Engineer: A histidine on one strand of the target, a cupin domain-containing protein, shares the site with two more histidines in a proline-rich loop. The binder is an antibody Fv, numbered sequentially along each chain.

The target is MPEITAIDDLTETPHAEVFTQREPRAVRLELDAGDEVPPHTHPGANVVLHLLDGRLDLSLDGETYELAPGDVARFSGEREISPQAVEASTALVVFAPAE

The starting Fv is VH: QVQLQESGPGLVKPSETLSLTCTVSGGSISSGSGVWGWIRQPPGKGLEWIGSILSDGTTYYNPSLKSRVTISVDTSKNQFSLKMNSMTAADTAVYYCARGQKERYGRFGRTTFVLGYYWGQGTLVTVSS VL: QSALTQPPSVSGAPGQRVAISCTGSSANLGAGLEVHWYQQLPRTAPKLLIYGDFYHMSGVPDRFSGSQSGTSASLVITGLQPEDEADYFCQSFDVSLNAVVFGTGTKVTVL

Structure prediction before any mutation:
Amino acid sequence: MPEITAIDDLTETPHAEVFTQREPRAVRLELDAGDEVPPHTHPGANVVLHLLDGRLDLSLDGETYELAPGDVARFSGEREISPQAVEASTALVVFAPAE
Amino acid sequence: QVQLQESGPGLVKPSETLSLTCTVSGGSISSGSGVWGWIRQPPGKGLEWIGSILSDGTTYYNPSLKSRVTISVDTSKNQFSLKMNSMTAADTAVYYCARGQKERYGRFGRTTFVLGYYWGQGTLVTVSS
Amino acid sequence: QSALTQPPSVSGAPGQRVAISCTGSSANLGAGLEVHWYQQLPRTAPKLLIYGDFYHMSGVPDRFSGSQSGTSASLVITGLQPEDEADYFCQSFDVSLNAVVFGTGTKVTVL
């Protein structure tokens, strides 16, 4: 049976696990305007980030990439990742095993 | 890089008040969802959370210490502070300041913390007559 | 009377796997509260390694990993290195104490 989650029903912040099953791992990222997640990595994973709402500056190894709603970014989890909300933002983040 | 540095007296007499300040550099205390905390470690023992403060002044205290602890923030100086009244020998410890993150957890959005992404060096406070 | 209990020590030879348990109760890990792991070298401040068993702080080697199930959590170090010799603490929140709680601490010795 599939797990189906209404993203808007999640309550955890800044990160909410979307499914109880952790493969594939999916997280809702929710940040208030001006909030950020400090630099971190996800060793052994590739990351797909889909900005659903708001405006997000995605920092990868200190270099900043501006995202608007509808944008999808793909990057290595070996990079230092720090998402920073310019506006209150909601994103879906999915993690895939890297080789 | 965010850096934290504790300052204050290393020696406090019994029954007196400890006053420590943490100076933040390489980042602003008023930005983001940062949580600014005080943690202590008695010599040879484990870690004990004292309390934490948000940039808006909201405080969270360890209930076992709450009656004698005050944490405050001064965003204009990029500092936060600890006062602890009625010090005893049992309060001798290394005191750390730290920057962490507030989280909301569970179906009702309970507030919890990652206490320390970044820690100060710690300062030994000895309580002795 | 710590809300989170860890073994006082574990040891391994270089290259081996060690695991550090963190055992809680229904008021913390059993209530679904996350666990966070810190490393403390002698006479230094603690350093966050992994939070929520999934988010590695910058510079933390991938040989460190965390997991959580029921009332227990585990930090695993594979490919043990001499520099991994340190004290390790878990951290969570206890809803009945209404407090952040730390584990009792585990000394890792590299043989």

Analyst: Every structure and binding verdict here comes from modelling, not measurement. The best design so far, initially this Fv, is the reference.

Engineer: Take heavy-chain R99E and E103R with light-chain Y55T. The arginine grazes target E36 and P38, the glutamate rests on P14, and the tyrosine lies against H15, H40 and H42. True or false: this mutant outperforms the reference.

Analyst: False, it is predicted to fall far short. Threonine keeps target H40 and H42 but loses H15, probably for lack of reach. Heavy-chain E99 makes no lasting contact, while R103 still meets target P14.

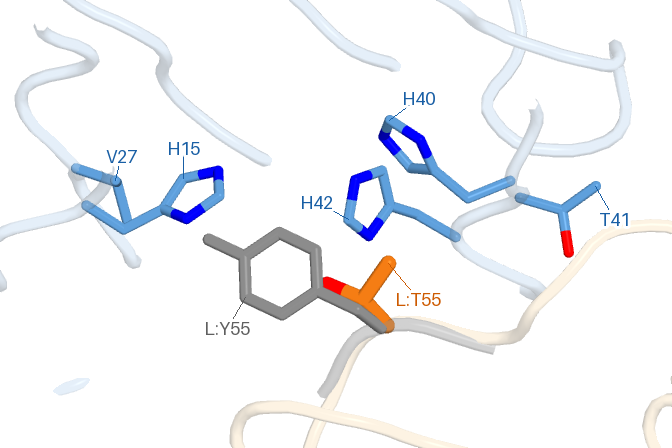
Light-chain Y55T near target H15, H40 and H42, with the old side chain gray, the new one orange and target residues blue. The close-ups each come from a single predicted structure, whose polar contacts are dashed; the text follows the consensus of the predictions, so the two can differ.

Engineer: Next, heavy-chain Q101Y with light-chain F54E and Y55F. The glutamine touches target P14, the phenylalanine R25, H42 and F95, and the tyrosine the three histidines. Is that bad news?

Analyst: Yes, predicted binding suffers badly. No reliable pose emerges, so contacts cannot explain it, though a charge beside target F95 could be costly.

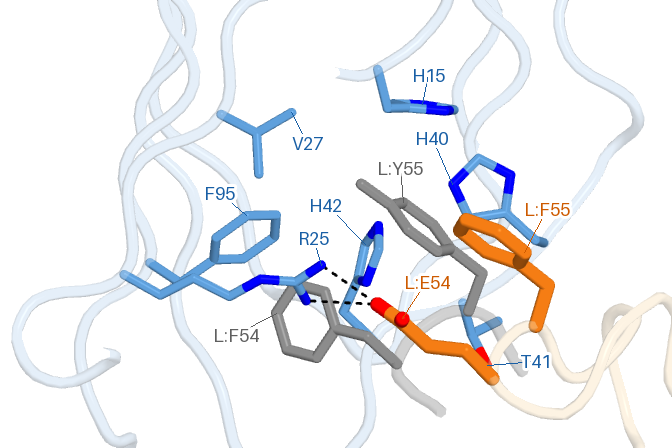
Light-chain F54E and Y55F near target H15, R25, H42 and F95.

Engineer: Do heavy-chain F108D and Y117S with light-chain H56F improve binding? The old residues respectively brush target T11, rest on P38, and contact T41 and P43.

Analyst: No, the prediction is roughly neutral. The aspartate has no steady partner, but serine still meets target P38. Phenylalanine keeps the P43 contact and the backbone hydrogen bond to T41, which needs no particular side chain.

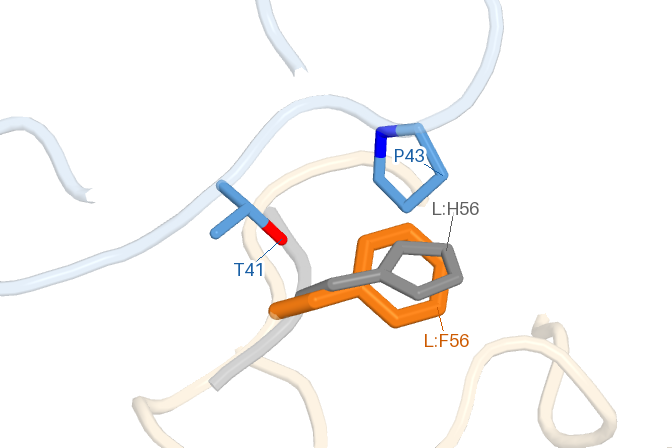
Light-chain H56F beside target T41 and P43.

Engineer: Heavy-chain F108 skims target T11, and light-chain Y51 leans on target H15. Is binding better or worse with F108G and Y51I?

Analyst: Most likely neither, by the prediction. Isoleucine lets go of target H15, while heavy-chain Y105 gains a hydrogen bond to that histidine's backbone, perhaps compensating.

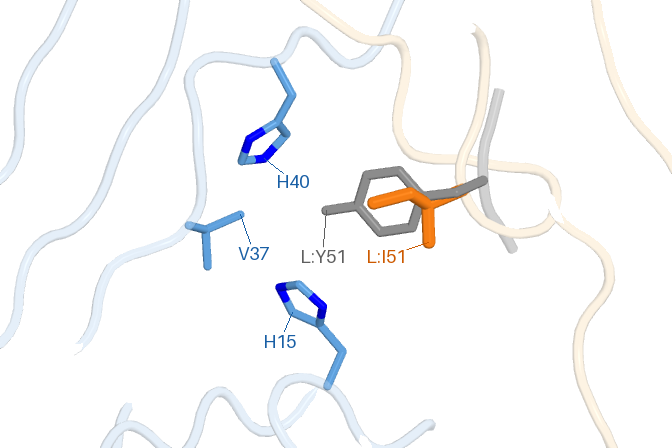
Light-chain Y51I near target H15, V37 and H40.

Engineer: Consider heavy-chain S33D and R104Y with light-chain F54M. The serine meets target D35, the arginine bonds to T13 through the backbone, and the phenylalanine covers R25, H42 and F95. True or false: affinity rises.

Analyst: True, predicted affinity goes up, and this becomes the reference. Methionine packs against target R25 and F95 and retains the backbone bond to H42, so a flexible nonpolar chain may suit that spot. Tyrosine keeps the T13 bond, while aspartate crowds the like-charged D35. No single mutation can take the credit.

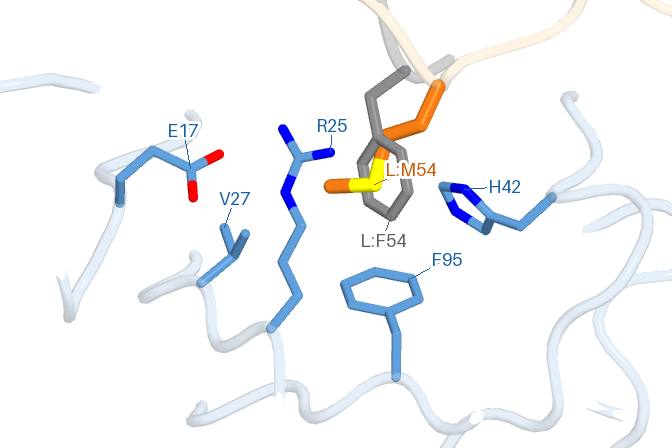
Light-chain F54M among target R25, H42 and F95.

Engineer: Do heavy-chain Y104Q and Y117L with light-chain Y55T make a better or worse binder? These tyrosines contact target T13, P38 and the histidine trio, respectively.

Analyst: A much worse one, as modelled, with no dependable pose. Light-chain Y55T recurs from an earlier poor mutant, making it a suspect.

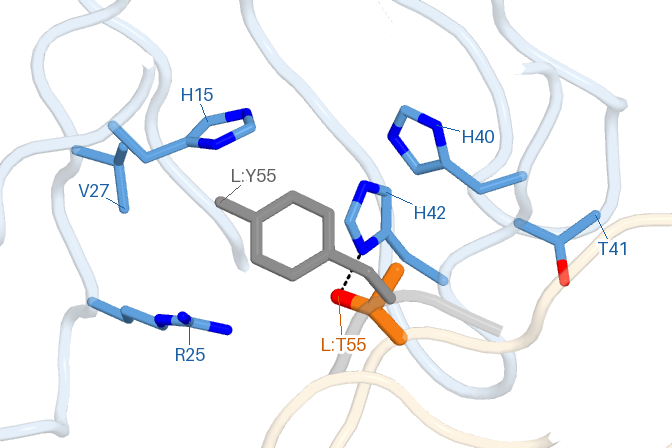
Light-chain Y55T near target H15, H40 and H42.

Engineer: Light-chain D53 forms salt bridges with target R22 and R25, and light-chain Y55 sits against the histidines. True or false: D53N with Y55F beats the reference.

Analyst: False, it is expected to do far worse, and its placement is uncertain. These conservative mutations remove a charge and a hydroxyl, and either could matter.

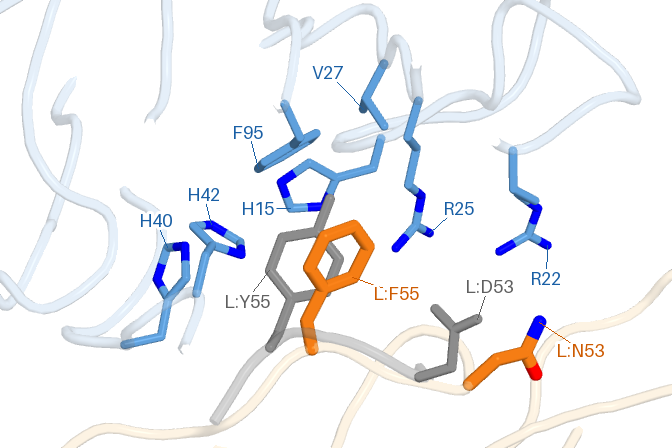
Light-chain D53N and Y55F near target R22, R25, H15, H40 and H42.

Engineer: Now heavy-chain D33S with light-chain H56Y and M57G. The aspartate sits against target D35, the histidine meets T41 and P43, and the methionine grazes P39. Does binding suffer?

Analyst: No, predicted binding rises, and all three carry forward. The restored serine bonds to the backbone of target E36, and heavy-chain R99 gains a salt bridge to that glutamate. Tyrosine keeps the histidine's contacts, and glycine makes no steady ones. Relief of charge repulsion plausibly contributes.

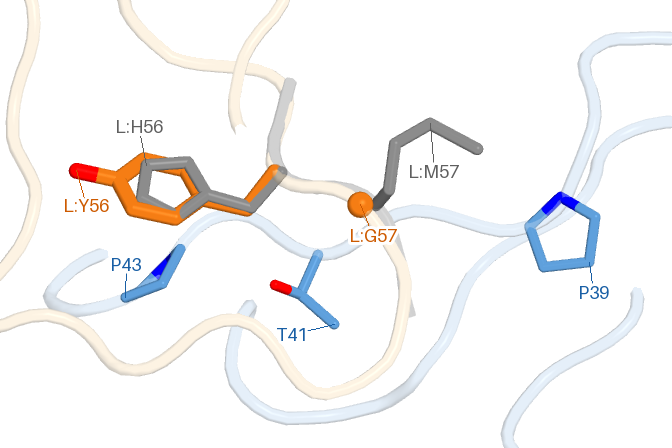
Light-chain H56Y and M57G near target P39, T41 and P43.

Engineer: Light-chain Y51 now only brushes target H15, V37 and H40, while light-chain Y55 still contacts all three histidines. Do Y51H and Y55N improve binding?

Analyst: No, they make predicted binding far worse, leaving no trustworthy pose. Since an earlier mutant tolerates losing light-chain Y51, suspicion falls more on Y55N.

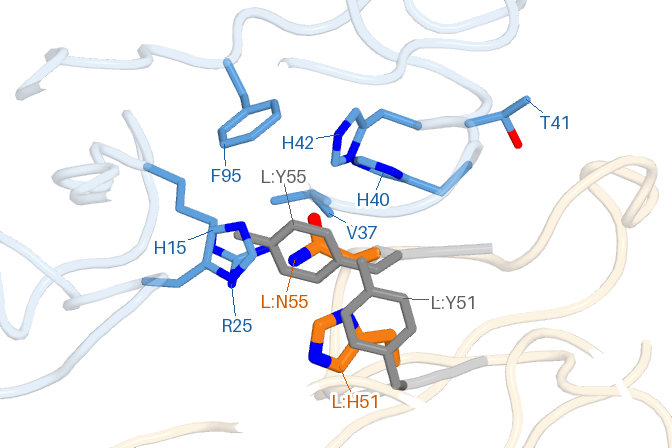
Light-chain Y51H and Y55N near target H15, V37, H40 and H42.

Engineer: Heavy-chain Q101 now rests on target P38, and heavy-chain E103 skims target T13 and P14. Which way does binding go with Q101M and E103I?

Analyst: Most likely up, the model says, making this the reference. Methionine spans target P14, V37 and P38, a nonpolar patch that probably suits it better than an amide. Isoleucine remains peripheral, though its share cannot be separated.

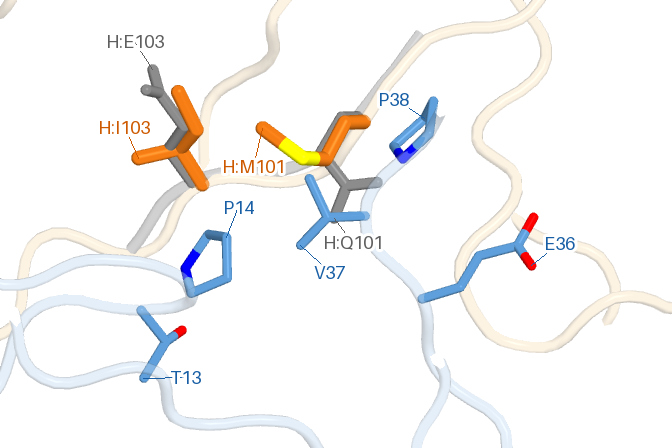
Heavy-chain Q101M and E103I near target T13, P14, V37 and P38.

Engineer: Take heavy-chain S33R and Y117D with light-chain Y56H. The serine touches target D35 and E36, and the tyrosines touch P38 and T41 with P43, respectively. True or false: affinity gets a boost.

Analyst: False, computed affinity goes down. Arginine bonds to the backbone of target A33 instead of pairing with the acids. The other two keep their contacts, though aspartate may be a poor partner for proline.

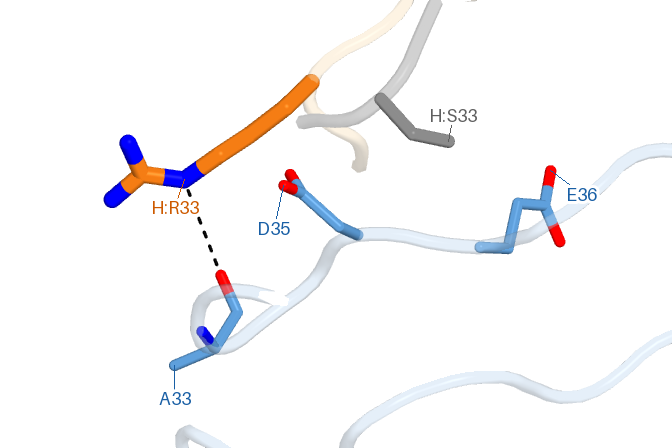
Heavy-chain S33R near target A33, D35 and E36.

Engineer: What about heavy-chain S33D with light-chain Y51E and Y56F? The serine meets target D35 and E36, the first tyrosine H15, and the second T41 and P43. Better binder or worse?

Analyst: Far worse in the prediction, and the pose shifts. The aspartate lies close to target D32 and D35, glutamate loses H15, and phenylalanine moves to P38 and H40. Heavy-chain R99 loses its salt bridge. Adding acids against an acidic surface may be the trouble.

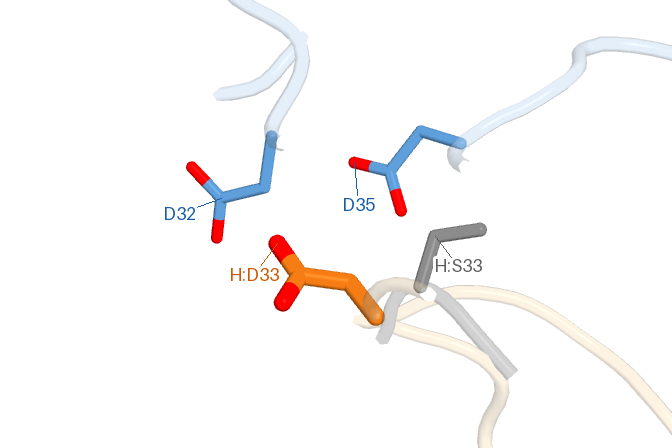
Heavy-chain S33D near target D32 and D35, with the old binder laid onto the new pose.

Engineer: Consider heavy-chain Y105K and Y117S with light-chain S58H. The tyrosines rest on target E12 and P38, and the serine hydrogen-bonds to E80. True or false: this outperforms the reference.

Analyst: False, the two are predicted to tie. Lysine adds a salt bridge to target E12, serine keeps P38, and histidine bonds to and packs against E80. An exposed salt bridge may gain little over contact with water.

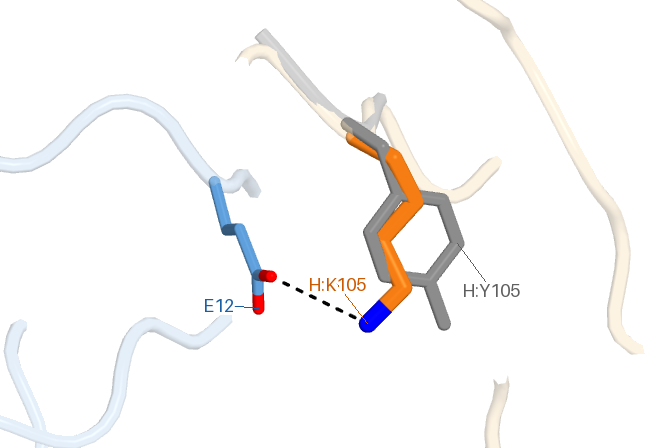
Heavy-chain Y105K beside target E12.

Engineer: Next, heavy-chain Y104K and Y117D with light-chain Y56H. The tyrosines contact target T13, P38, and T41 with P43, respectively. Bad news?

Analyst: Yes, modelled binding drops steeply. Those contacts persist and lysine even pairs with target D32, but heavy-chain G106 loses its backbone bond to target T11. The contacts hardly explain so large a fall, though Y117D and Y56H also appear together in an earlier weaker mutant.

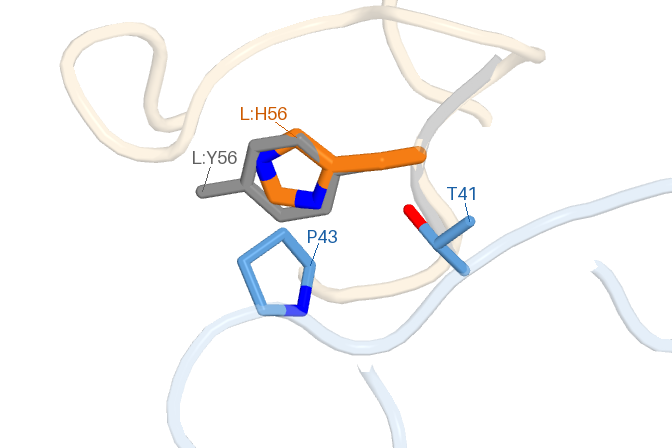
Light-chain Y56H beside target T41 and P43.

Engineer: Do heavy-chain R99K and R107N with light-chain Y56G improve binding? The first arginine pairs with target E36, the second grazes T11 and E12, and the tyrosine meets T41 and P43.

Analyst: No, predicted binding is much worse. Lysine keeps the salt bridge and asparagine bonds to target T11. Glycine holds target T41 but loses P43, and light-chain M54 loses its bond to target H42. Removing the ring may loosen this loop.

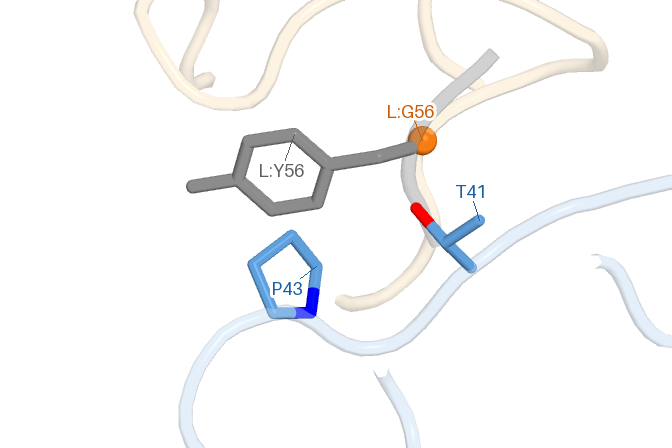
Light-chain Y56G beside target T41 and P43.

Engineer: Which design comes out best?

Analyst: The one with heavy-chain Q101M, E103I and R104Y and light-chain F54M, H56Y and M57G. It has a confident modelled interface and is predicted to bind far better than the start.

Its sequence is VH: QVQLQESGPGLVKPSETLSLTCTVSGGSISSGSGVWGWIRQPPGKGLEWIGSILSDGTTYYNPSLKSRVTISVDTSKNQFSLKMNSMTAADTAVYYCARGMKIYYGRFGRTTFVLGYYWGQGTLVTVSS VL: QSALTQPPSVSGAPGQRVAISCTGSSANLGAGLEVHWYQQLPRTAPKLLIYGDMYYGSGVPDRFSGSQSGTSASLVITGLQPEDEADYFCQSFDVSLNAVVFGTGTKVTVL

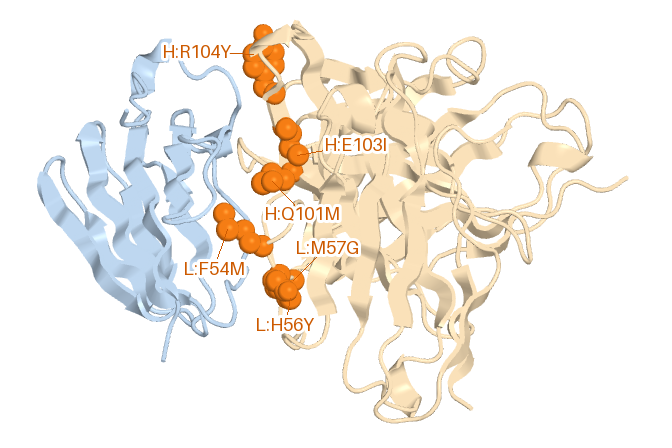
The final complex, with the target pale blue, the binder pale orange and side chains that differ from the start as orange spheres.

Engineer: So what does this target want?

Analyst: The predictions favor keeping light-chain Y55 against target H15, H40 and H42. Every mutant replacing it fares far worse, though none changes it alone. Around it, they favor light-chain D53 pairing with target R25, a nonpolar M54 against target F95, and a ring at light-chain 56, tyrosine in the best design, over target P43.

On the heavy chain, they favor M101 on target P14, V37 and P38, a positive residue at 99 for target E36, and a small neutral one at 33. Heavy-chain Y104 and G106 supply backbone bonds to target T13 and T11. Heavy-chain 105 and 108 and light-chain 58 look more forgiving. The predictions lean against aspartate near target D35 or P38, glycine at light-chain 56, and counting on an extra salt bridge to improve binding.